# An antibody Fv against a ribosomal protein acetyltransferase

A phenylalanine offers its aromatic ring from a loop at this site on the [ribosomal protein bS18]-alanine N-acetyltransferase of an Oscillospiraceae bacterium. Nearby strands mix hydrophobic and charged side chains.

Target sequence: MIEFVLMEKRHLDGLVKVEEECFNSGYAKNTFEKELENKIAVYFVAEEADEVLGYAGMWNICGSADIMNVGVLKKNRCMGIAQKLLFVIEDYCRRNNVFEINLEVRKSNIPARNLYKKLGYNEIDVRKGYYDGKEDAVIMKKILTGDEK

Starting Fv: VH: DVQLQESGPSLVKPSQTLSLTCSVTGDSITRHGWSWIRKFPGNRLEYMGYVVSEENIYYNPSLKSRISITRDTSKNQYYLDLNSVTTEDTATYYCANHSFQYWGQGTLVTVSA VL: DIVLTQSPATLSVTPGNSVSLSCRASQSVYQALHWYQQKSHESPRLLIKFASTRMSGIPSRFSGSGSGTDFTLSINSVETEDFGMYFCQQVAEFPMTFGGGTKLEIK

Modelled complex:
Amino acid sequence: MIEFVLMEKRHLDGLVKVEEECFNSGYAKNTFEKELENKIAVYFVAEEADEVLGYAGMWNICGSADIMNVGVLKKNRCMGIAQKLLFVIEDYCRRNNVFEINLEVRKSNIPARNLYKKLGYNEIDVRKGYYDGKEDAVIMKKILTGDEK
Amino acid sequence: DVQLQESGPSLVKPSQTLSLTCSVTGDSITRHGWSWIRKFPGNRLEYMGYVVSEENIYYNPSLKSRISITRDTSKNQYYLDLNSVTTEDTATYYCANHSFQYWGQGTLVTVSA
Amino acid sequence: DIVLTQSPATLSVTPGNSVSLSCRASQSVYQALHWYQQKSHESPRLLIKFASTRMSGIPSRFSGSGSGTDFTLSINSVETEDFGMYFCQQVAEFPMTFGGGTKLEIK
Repeated sequence: MIEFVLMEKRHLDGLVKVEEECFNSGYAKNTFEKELENKIAVYFVAEEADEVLGYAGMWNICGSADIMNVGVLKKNRCMGIAQKLLFVIEDYCRRNNVFEINLEVRKSNIPARNLYKKLGYNEIDVRKGYYDGKEDAVIMKKILTGDEK
Repeated sequence: DVQLQESGPSLVKPSQTLSLTCSVTGDSITRHGWSWIRKFPGNRLEYMGYVVSEENIYYNPSLKSRISITRDTSKNQYYLDLNSVTTEDTATYYCANHSFQYWGQGTLVTVSA
Repeated sequence: DIVLTQSPATLSVTPGNSVSLSCRASQSVYQALHWYQQKSHESPRLLIKFASTRMSGIPSRFSGSGSGTDFTLSINSVETEDFGMYFCQQVAEFPMTFGGGTKLEIK
């Protein structure tokens, strides 16, 4: 059974593994340790039998959330884990007076852009050269004002 | 394109209430959070607070209970009321959206006897 | 409140040269720091959000770096339109706070 829980210190080794596989950028373990103490940060972990399958994290900037990363191990993709992580983040935001969620996604990442659109995110801007000076980011936003029907 | 414009008096007497309006065009104010910022003489900036809805409002503690930020969705406007002003409230007042991407042009308010 | 200290207070530069502006926080704000430009009689213009993310429409000669307590705004090959005030802002916790500014002026 896959569970979706707040990030804890016990998850750090698994989170480093997900980060290395998904982003090839290699977050140091102490970066996640510092995020545990960051008052604006909220991270959710998808886990099964003490194995970290994926994670999503955000920063709550005075009621405006920014998704920092969403990563799922390759072997666990296509199981709806990313969608469930985003749902858990959204549920958290609605319960904690967050009125909007923002994210950046590679322009070429059509599957992710389509997922976010299905979840109610709208494309609002393009940030040129965001990814290593080479690829543009699409900026997407979802409004959580409670006026949605 | 979202555009913001401040309006209100340029001169307010001490002990009175400073009242400003921000008129928003290009989108509905219900789709964003909205902030007030002021800049004092000497180029010091202060974040004053925000409104999203009547149930989601923040005020900088430095302004204590003197500040009120409200909105009127039918007019697409939001407002700043600052009570019991002193000469130290003389500043240029800005409205901005909560991501700080869109700003009004600013309005100078002088508090003087 | 988190205090942001900007240095230098004034920076004189000949157009075409490069400069770096410093912002130091009294405690860690991680990457939750914004940079603004403000010219005379204009509103602040958001240049860089979250330490290093350049806003749409901002020239590539502007870049931001740093995390934690020490942040830098760099301007490569300063142009005459770049002169004005520069502010940093932390958005890590309420109340959000601004630095005292750096004035960039022609030498």

All structures and outcomes here were computed, so every statement about binding is a prediction. Numbering is sequential along each chain, not by an antibody scheme. Each step edited the running best and was compared with it.

## Step 1: heavy-chain G33A + light-chain Y30L + F94W

Heavy-chain G33 grazed target F99, while light-chain Y30 and F94 rested on target N38 and C62. The variant ranked far lower and was dropped. It yielded no reliable pose, leaving the cause unclear.

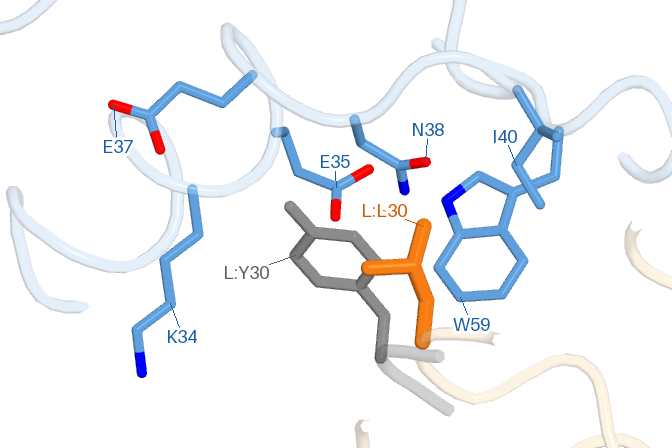
Light-chain Y30L near target N38 and I40, with the old side chain gray, the new one orange and target residues blue. Here and below, any dashes link polar atoms that lie close in one sampled model; some don't hold up in repeat predictions, and the text doesn't count them.

## Step 2: heavy-chain G33A + S53T

G33 in CDR-H1 only brushed target F99, and S53 in CDR-H2 had no lasting contact. The modelled interface improved, and both edits were kept. A33 packed against F99 and T53 against target T145, each added methyl group plausibly filling a small gap. Step 1's failure therefore probably involved its light-chain edits.

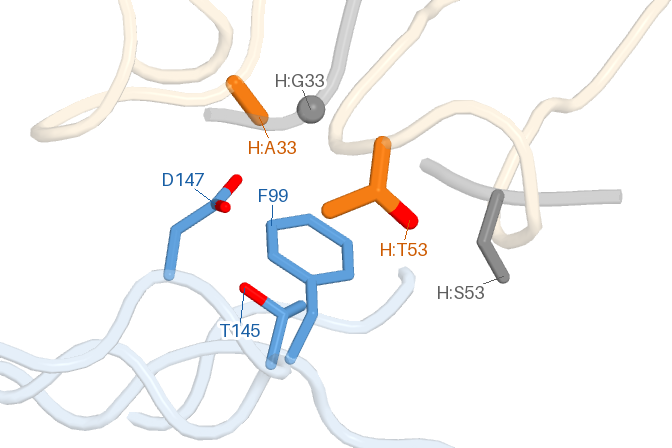
Heavy-chain G33A + S53T beside target F99 and T145.

## Step 3: heavy-chain H32V + light-chain V91F

Heavy-chain H32 hydrogen-bonded to target K141, and light-chain V91 lay against target I61. The pair was predicted to be strongly deleterious and was discarded. No dependable pose emerged. Valine's side chain cannot hydrogen-bond and phenylalanine needs more room, so either edit could have been responsible.

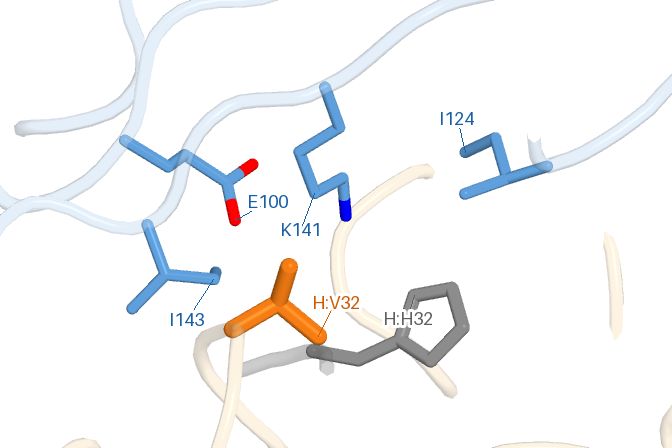
Heavy-chain H32V, overlaid on the earlier design's pose, near target K141.

## Step 4: heavy-chain T53R + light-chain S56Y + M96V

Heavy-chain T53 touched target T145. Light-chain S56 skimmed target R127 and K128, and M96 packed against target C62. The variant ranked lower and was set aside. R53 still met T145 and Y56 leaned on K128, but V96 scarcely reached C62, suggesting that methionine's length mattered.

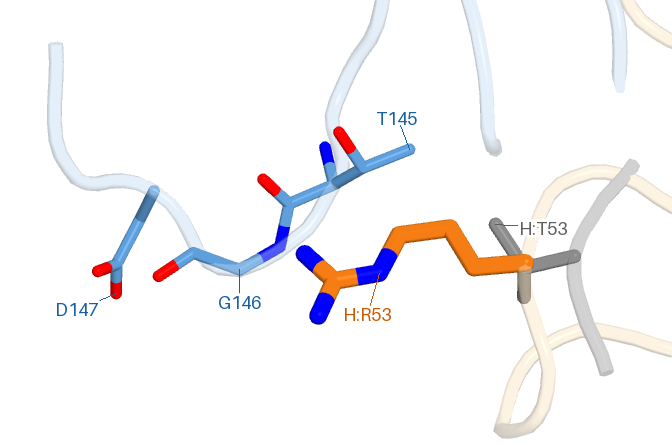
Heavy-chain T53R beside target T145 and D147.

## Step 5: heavy-chain S99K + Q101E

In CDR-H3, S99 had no steady partner and Q101 hydrogen-bonded to target D125. This design was predicted to bind better and became the running best. K99 formed a salt bridge with target D66, and E101 another with target R127. Matching opposite charges probably helped, though neither edit was tested alone.

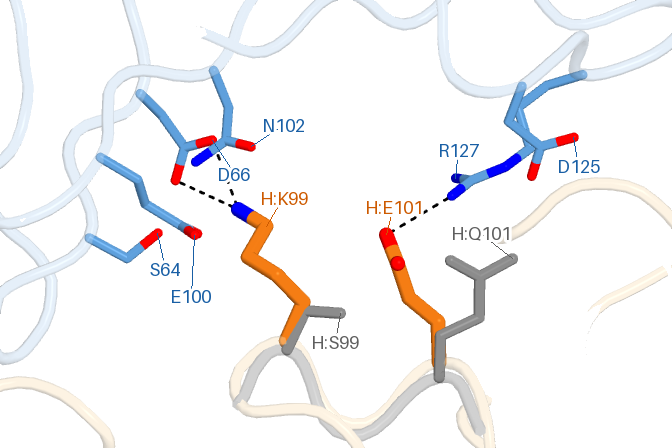
Heavy-chain S99K + Q101E with target D66, D125 and R127.

## Step 6: heavy-chain Y50M + V52L + K99E

Y50 and V52 both packed against target F99, while K99 paired with target D66. The modelled interface deteriorated sharply, and the edits were rejected. M50 and L52 still touched F99. E99 traded D66 for target K141 but sat close to target E100, while heavy-chain E101 approached target D125. Repulsion between acids may have contributed.

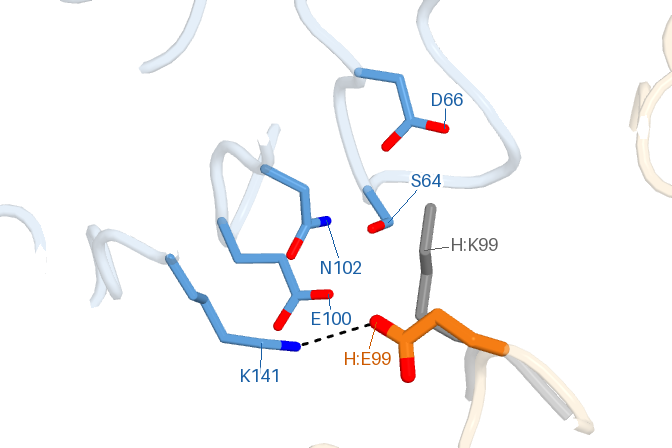
Heavy-chain K99E among target D66, E100 and K141.

## Step 7: heavy-chain H98S + light-chain Y30Q

Heavy-chain H98 hydrogen-bonded to the backbone of target C62 and touched target F99. Light-chain Y30 covered target N38, K39 and I40. Binding was predicted to be worse, so neither edit stayed. S98 lost the hydrogen bond and most contact with F99, Q30 lost K39, and heavy-chain H32 released target K141. The smaller side chains probably covered too little surface.

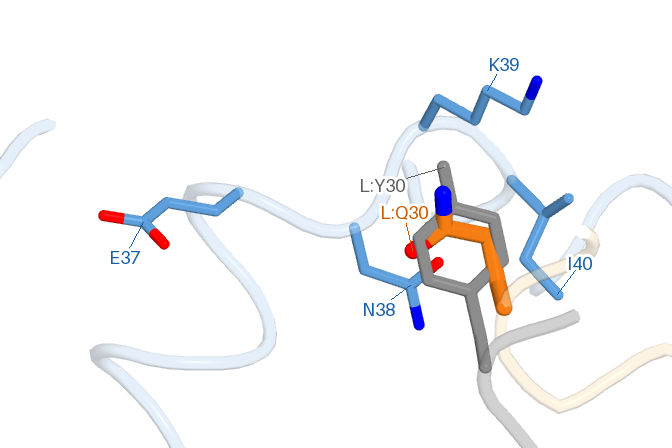
Light-chain Y30Q beside target N38, K39 and I40.

## Step 8: heavy-chain V52M + K99Y + light-chain F94M

Heavy-chain V52 touched target F99, K99 paired with target D66, and light-chain F94 lay on target C62. The variant ranked far lower and was abandoned. Both methionines retained those contacts, while Y99 packed against target S64 and hydrogen-bonded to target D66 and N102. These gains may not have repaid the lost salt bridge or the extra bulk at heavy-chain position 52.

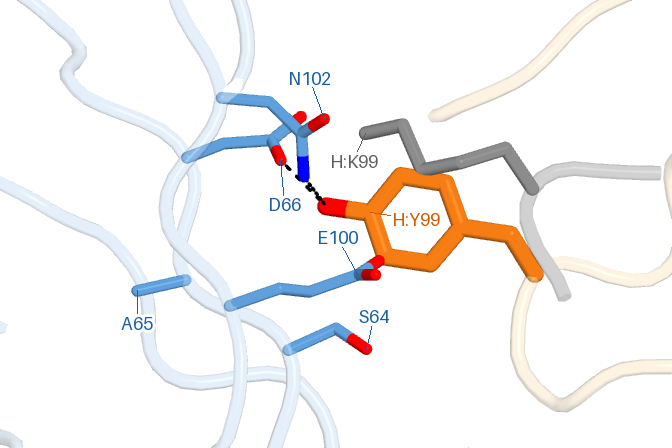
Heavy-chain K99Y with target S64, D66 and N102.

## Step 9: light-chain F50N + M55L

In CDR-L2, F50 spanned target W59, I61 and D66, and M55 grazed target R127. The pair was predicted to be neutral and was not adopted. N50 lost I61, kept W59 and hydrogen-bonded to D66, while L55 remained peripheral. Light-chain V91 gained a backbone hydrogen bond with target C62. Polar gains apparently balanced lost packing.

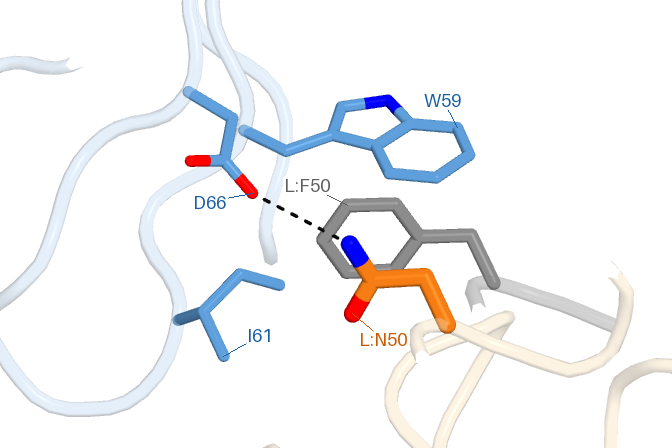
Light-chain F50N near target W59, I61 and D66.

## Step 10: heavy-chain Y102R + light-chain A32F

Heavy-chain Y102 hydrogen-bonded to target D125, and light-chain A32 lightly touched target I40 and I61. The modelled interface deteriorated, leaving the running best unchanged. R102 found no stable partner. F32 packed against target I40, W59 and I61, but may have displaced its neighbours: light-chain Q31, K49 and F50 lost contacts with target N38, E104 and D66, respectively.

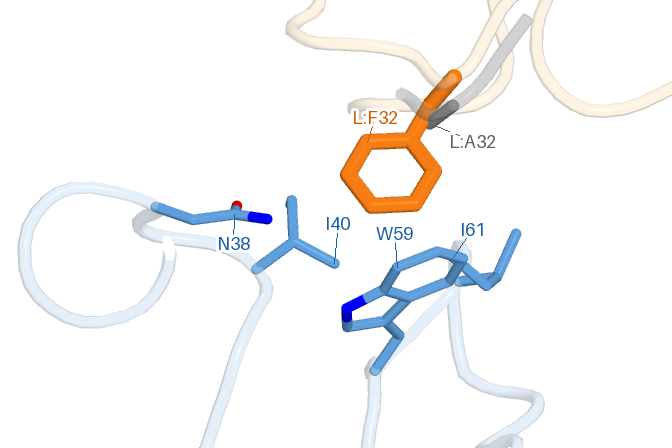
Light-chain A32F among target I40, W59 and I61.

## Step 11: heavy-chain S28R + N56T + light-chain F94N

Heavy-chain S28 made no lasting contact, N56 brushed target F99 and T145, and light-chain F94 rested on target C62. The combination was predicted to be beneficial, and all three edits were carried forward. T56 packed against F99 and T145, N94 still met C62, and R28 had no steady partner. Threonine's branched shape may have fitted more snugly, but its contribution was not isolated.

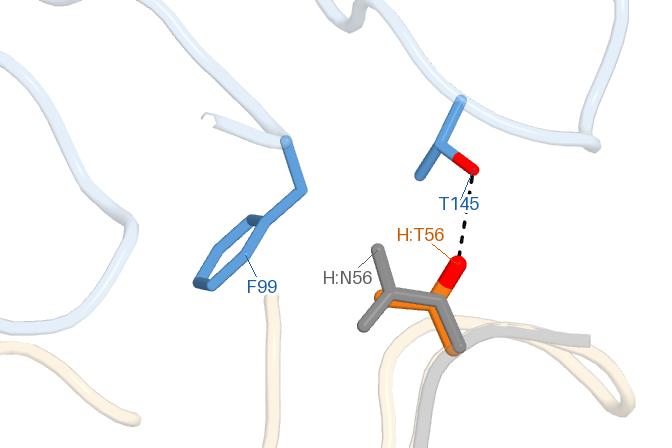
Heavy-chain N56T beside target F99 and T145.

## Step 12: heavy-chain T53N + Y102N + light-chain E93D

Heavy-chain T53 lay on target T145 and Y102 hydrogen-bonded to target D125. Light-chain E93 skimmed target C62. The variant ranked about level and was not retained. N53 hydrogen-bonded to target T145 and E148, N102 lost D125, and D93 stayed marginal. Heavy-chain T30 and E55 gained contacts nearby, perhaps offsetting broken links from heavy-chain H98 to C62 and light-chain K49 to target E104.

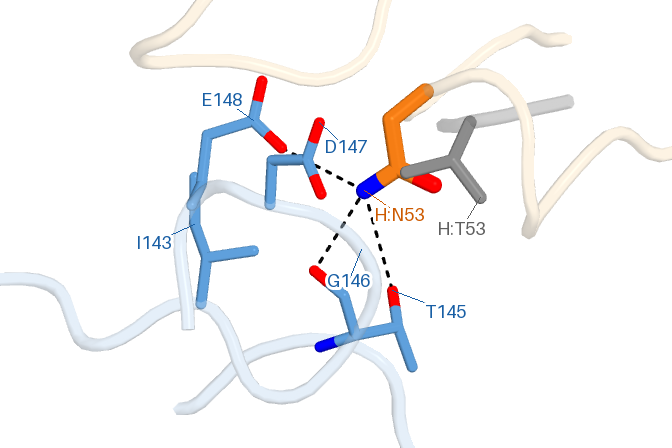
Heavy-chain T53N near target T145 and E148.

## Step 13: light-chain A32L + A92V

Both alanines grazed target I40, with A32 also near target I61 and A92 near target C62. The design was predicted to bind worse and was dropped. L32 packed against target I40, W59 and I61, while V92 made only glancing contacts. Light-chain E93 gained a salt bridge with target K39, but light-chain Y30 lost I40 and heavy-chain R31 lost target E123 and I124. As in step 10, bulk at light-chain position 32 may have shifted the fit.

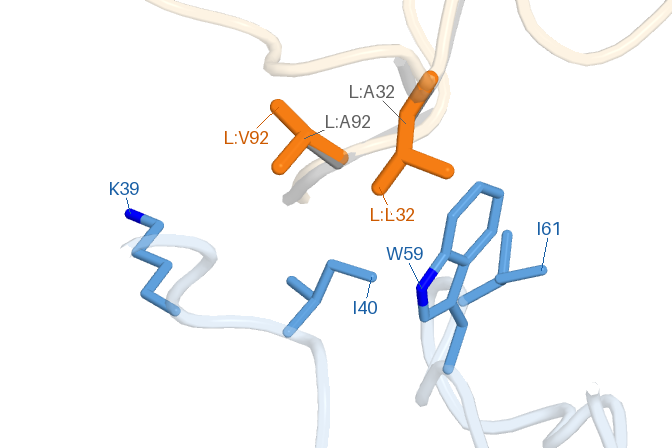
Light-chain A32L + A92V with target I40, W59 and I61.

## Step 14: heavy-chain V52F + light-chain F50Y + A92L

Heavy-chain V52 touched target F99. Light-chain F50 lay on target W59 and I61, and A92 brushed target I40 and C62. The modelled interface deteriorated greatly, and the edits were discarded. F52 additionally reached target I143, Y50 hydrogen-bonded to target D66, and L92 packed against target K39 and I40. Yet heavy-chain R31 again lost target E123, and light-chain Y30 lost I40, suggesting crowding.

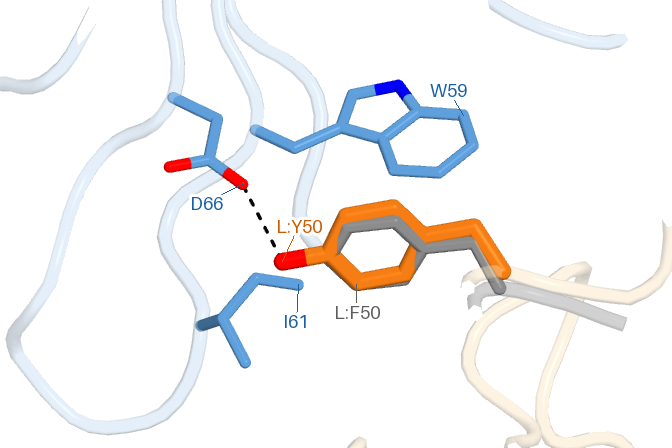
Light-chain F50Y beside target W59, I61 and D66.

## Step 15: heavy-chain T56V + light-chain S56F

Heavy-chain T56 packed against target F99 and T145, while light-chain S56 grazed target K128. The ranking hardly moved, and the running best stood. V56 kept F99 but lost T145, and F56 remained peripheral. Heavy-chain Y102 and light-chain K49 lost their polar links to the target. The contacts do not explain why these losses cost so little.

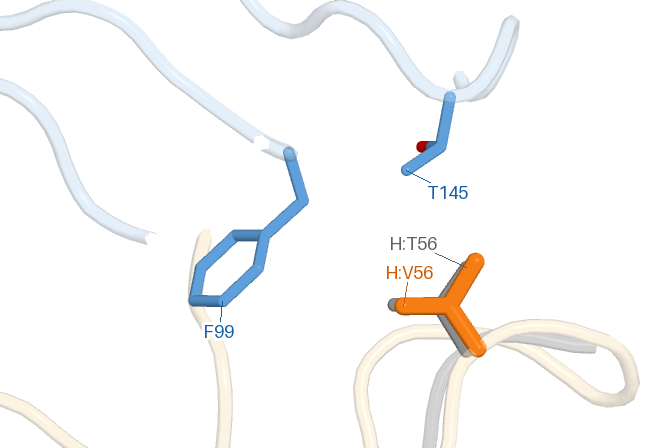
Heavy-chain T56V near target F99 and T145.

## The final design

The best design came from step 11 and ranked far higher than the start, with a confidently predicted interface. It carried heavy-chain S28R + G33A + S53T + N56T + S99K + Q101E and light-chain F94N.

Final Fv: VH: DVQLQESGPSLVKPSQTLSLTCSVTGDRITRHAWSWIRKFPGNRLEYMGYVVTEETIYYNPSLKSRISITRDTSKNQYYLDLNSVTTEDTATYYCANHKFEYWGQGTLVTVSA VL: DIVLTQSPATLSVTPGNSVSLSCRASQSVYQALHWYQQKSHESPRLLIKFASTRMSGIPSRFSGSGSGTDFTLSINSVETEDFGMYFCQQVAENPMTFGGGTKLEIK

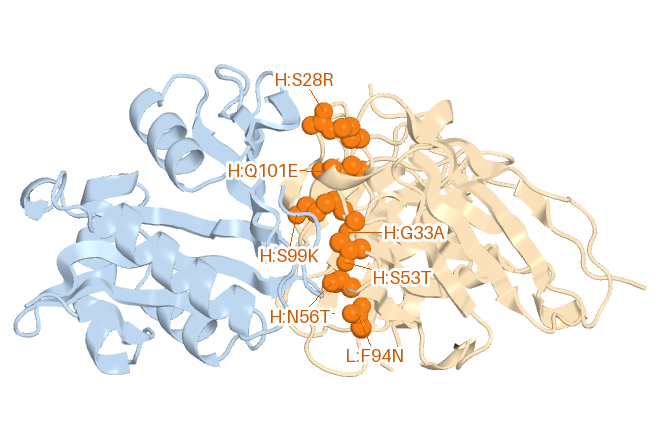
The final complex, with the target pale blue, the binder pale orange and side chains that differ from the start as orange spheres.

## What the target wants

The predictions favored a close-fitting surround for target F99: compact side chains at heavy-chain A33, V52 and T56, alongside the rings of Y50 and H98. Target T145 accommodated threonine or asparagine at heavy-chain position 53.

They also favored complementary charges, with heavy-chain K99 facing target D66 and E101 facing target R127. Heavy-chain H32 and H98 supplied hydrogen bonds to target K141 and the C62 backbone. In the light chain, aromatic Y30 covered target N38 to I40, V91 met target I61, and the long M96 reached C62, while position 94 needed no ring.

The models argued against enlarging heavy-chain V52 or light-chain A32 and A92, and against replacing heavy-chain K99 with an acid or an aromatic. These cautions rest on combined edits, but added bulk repeatedly made new contacts while the design ranked lower.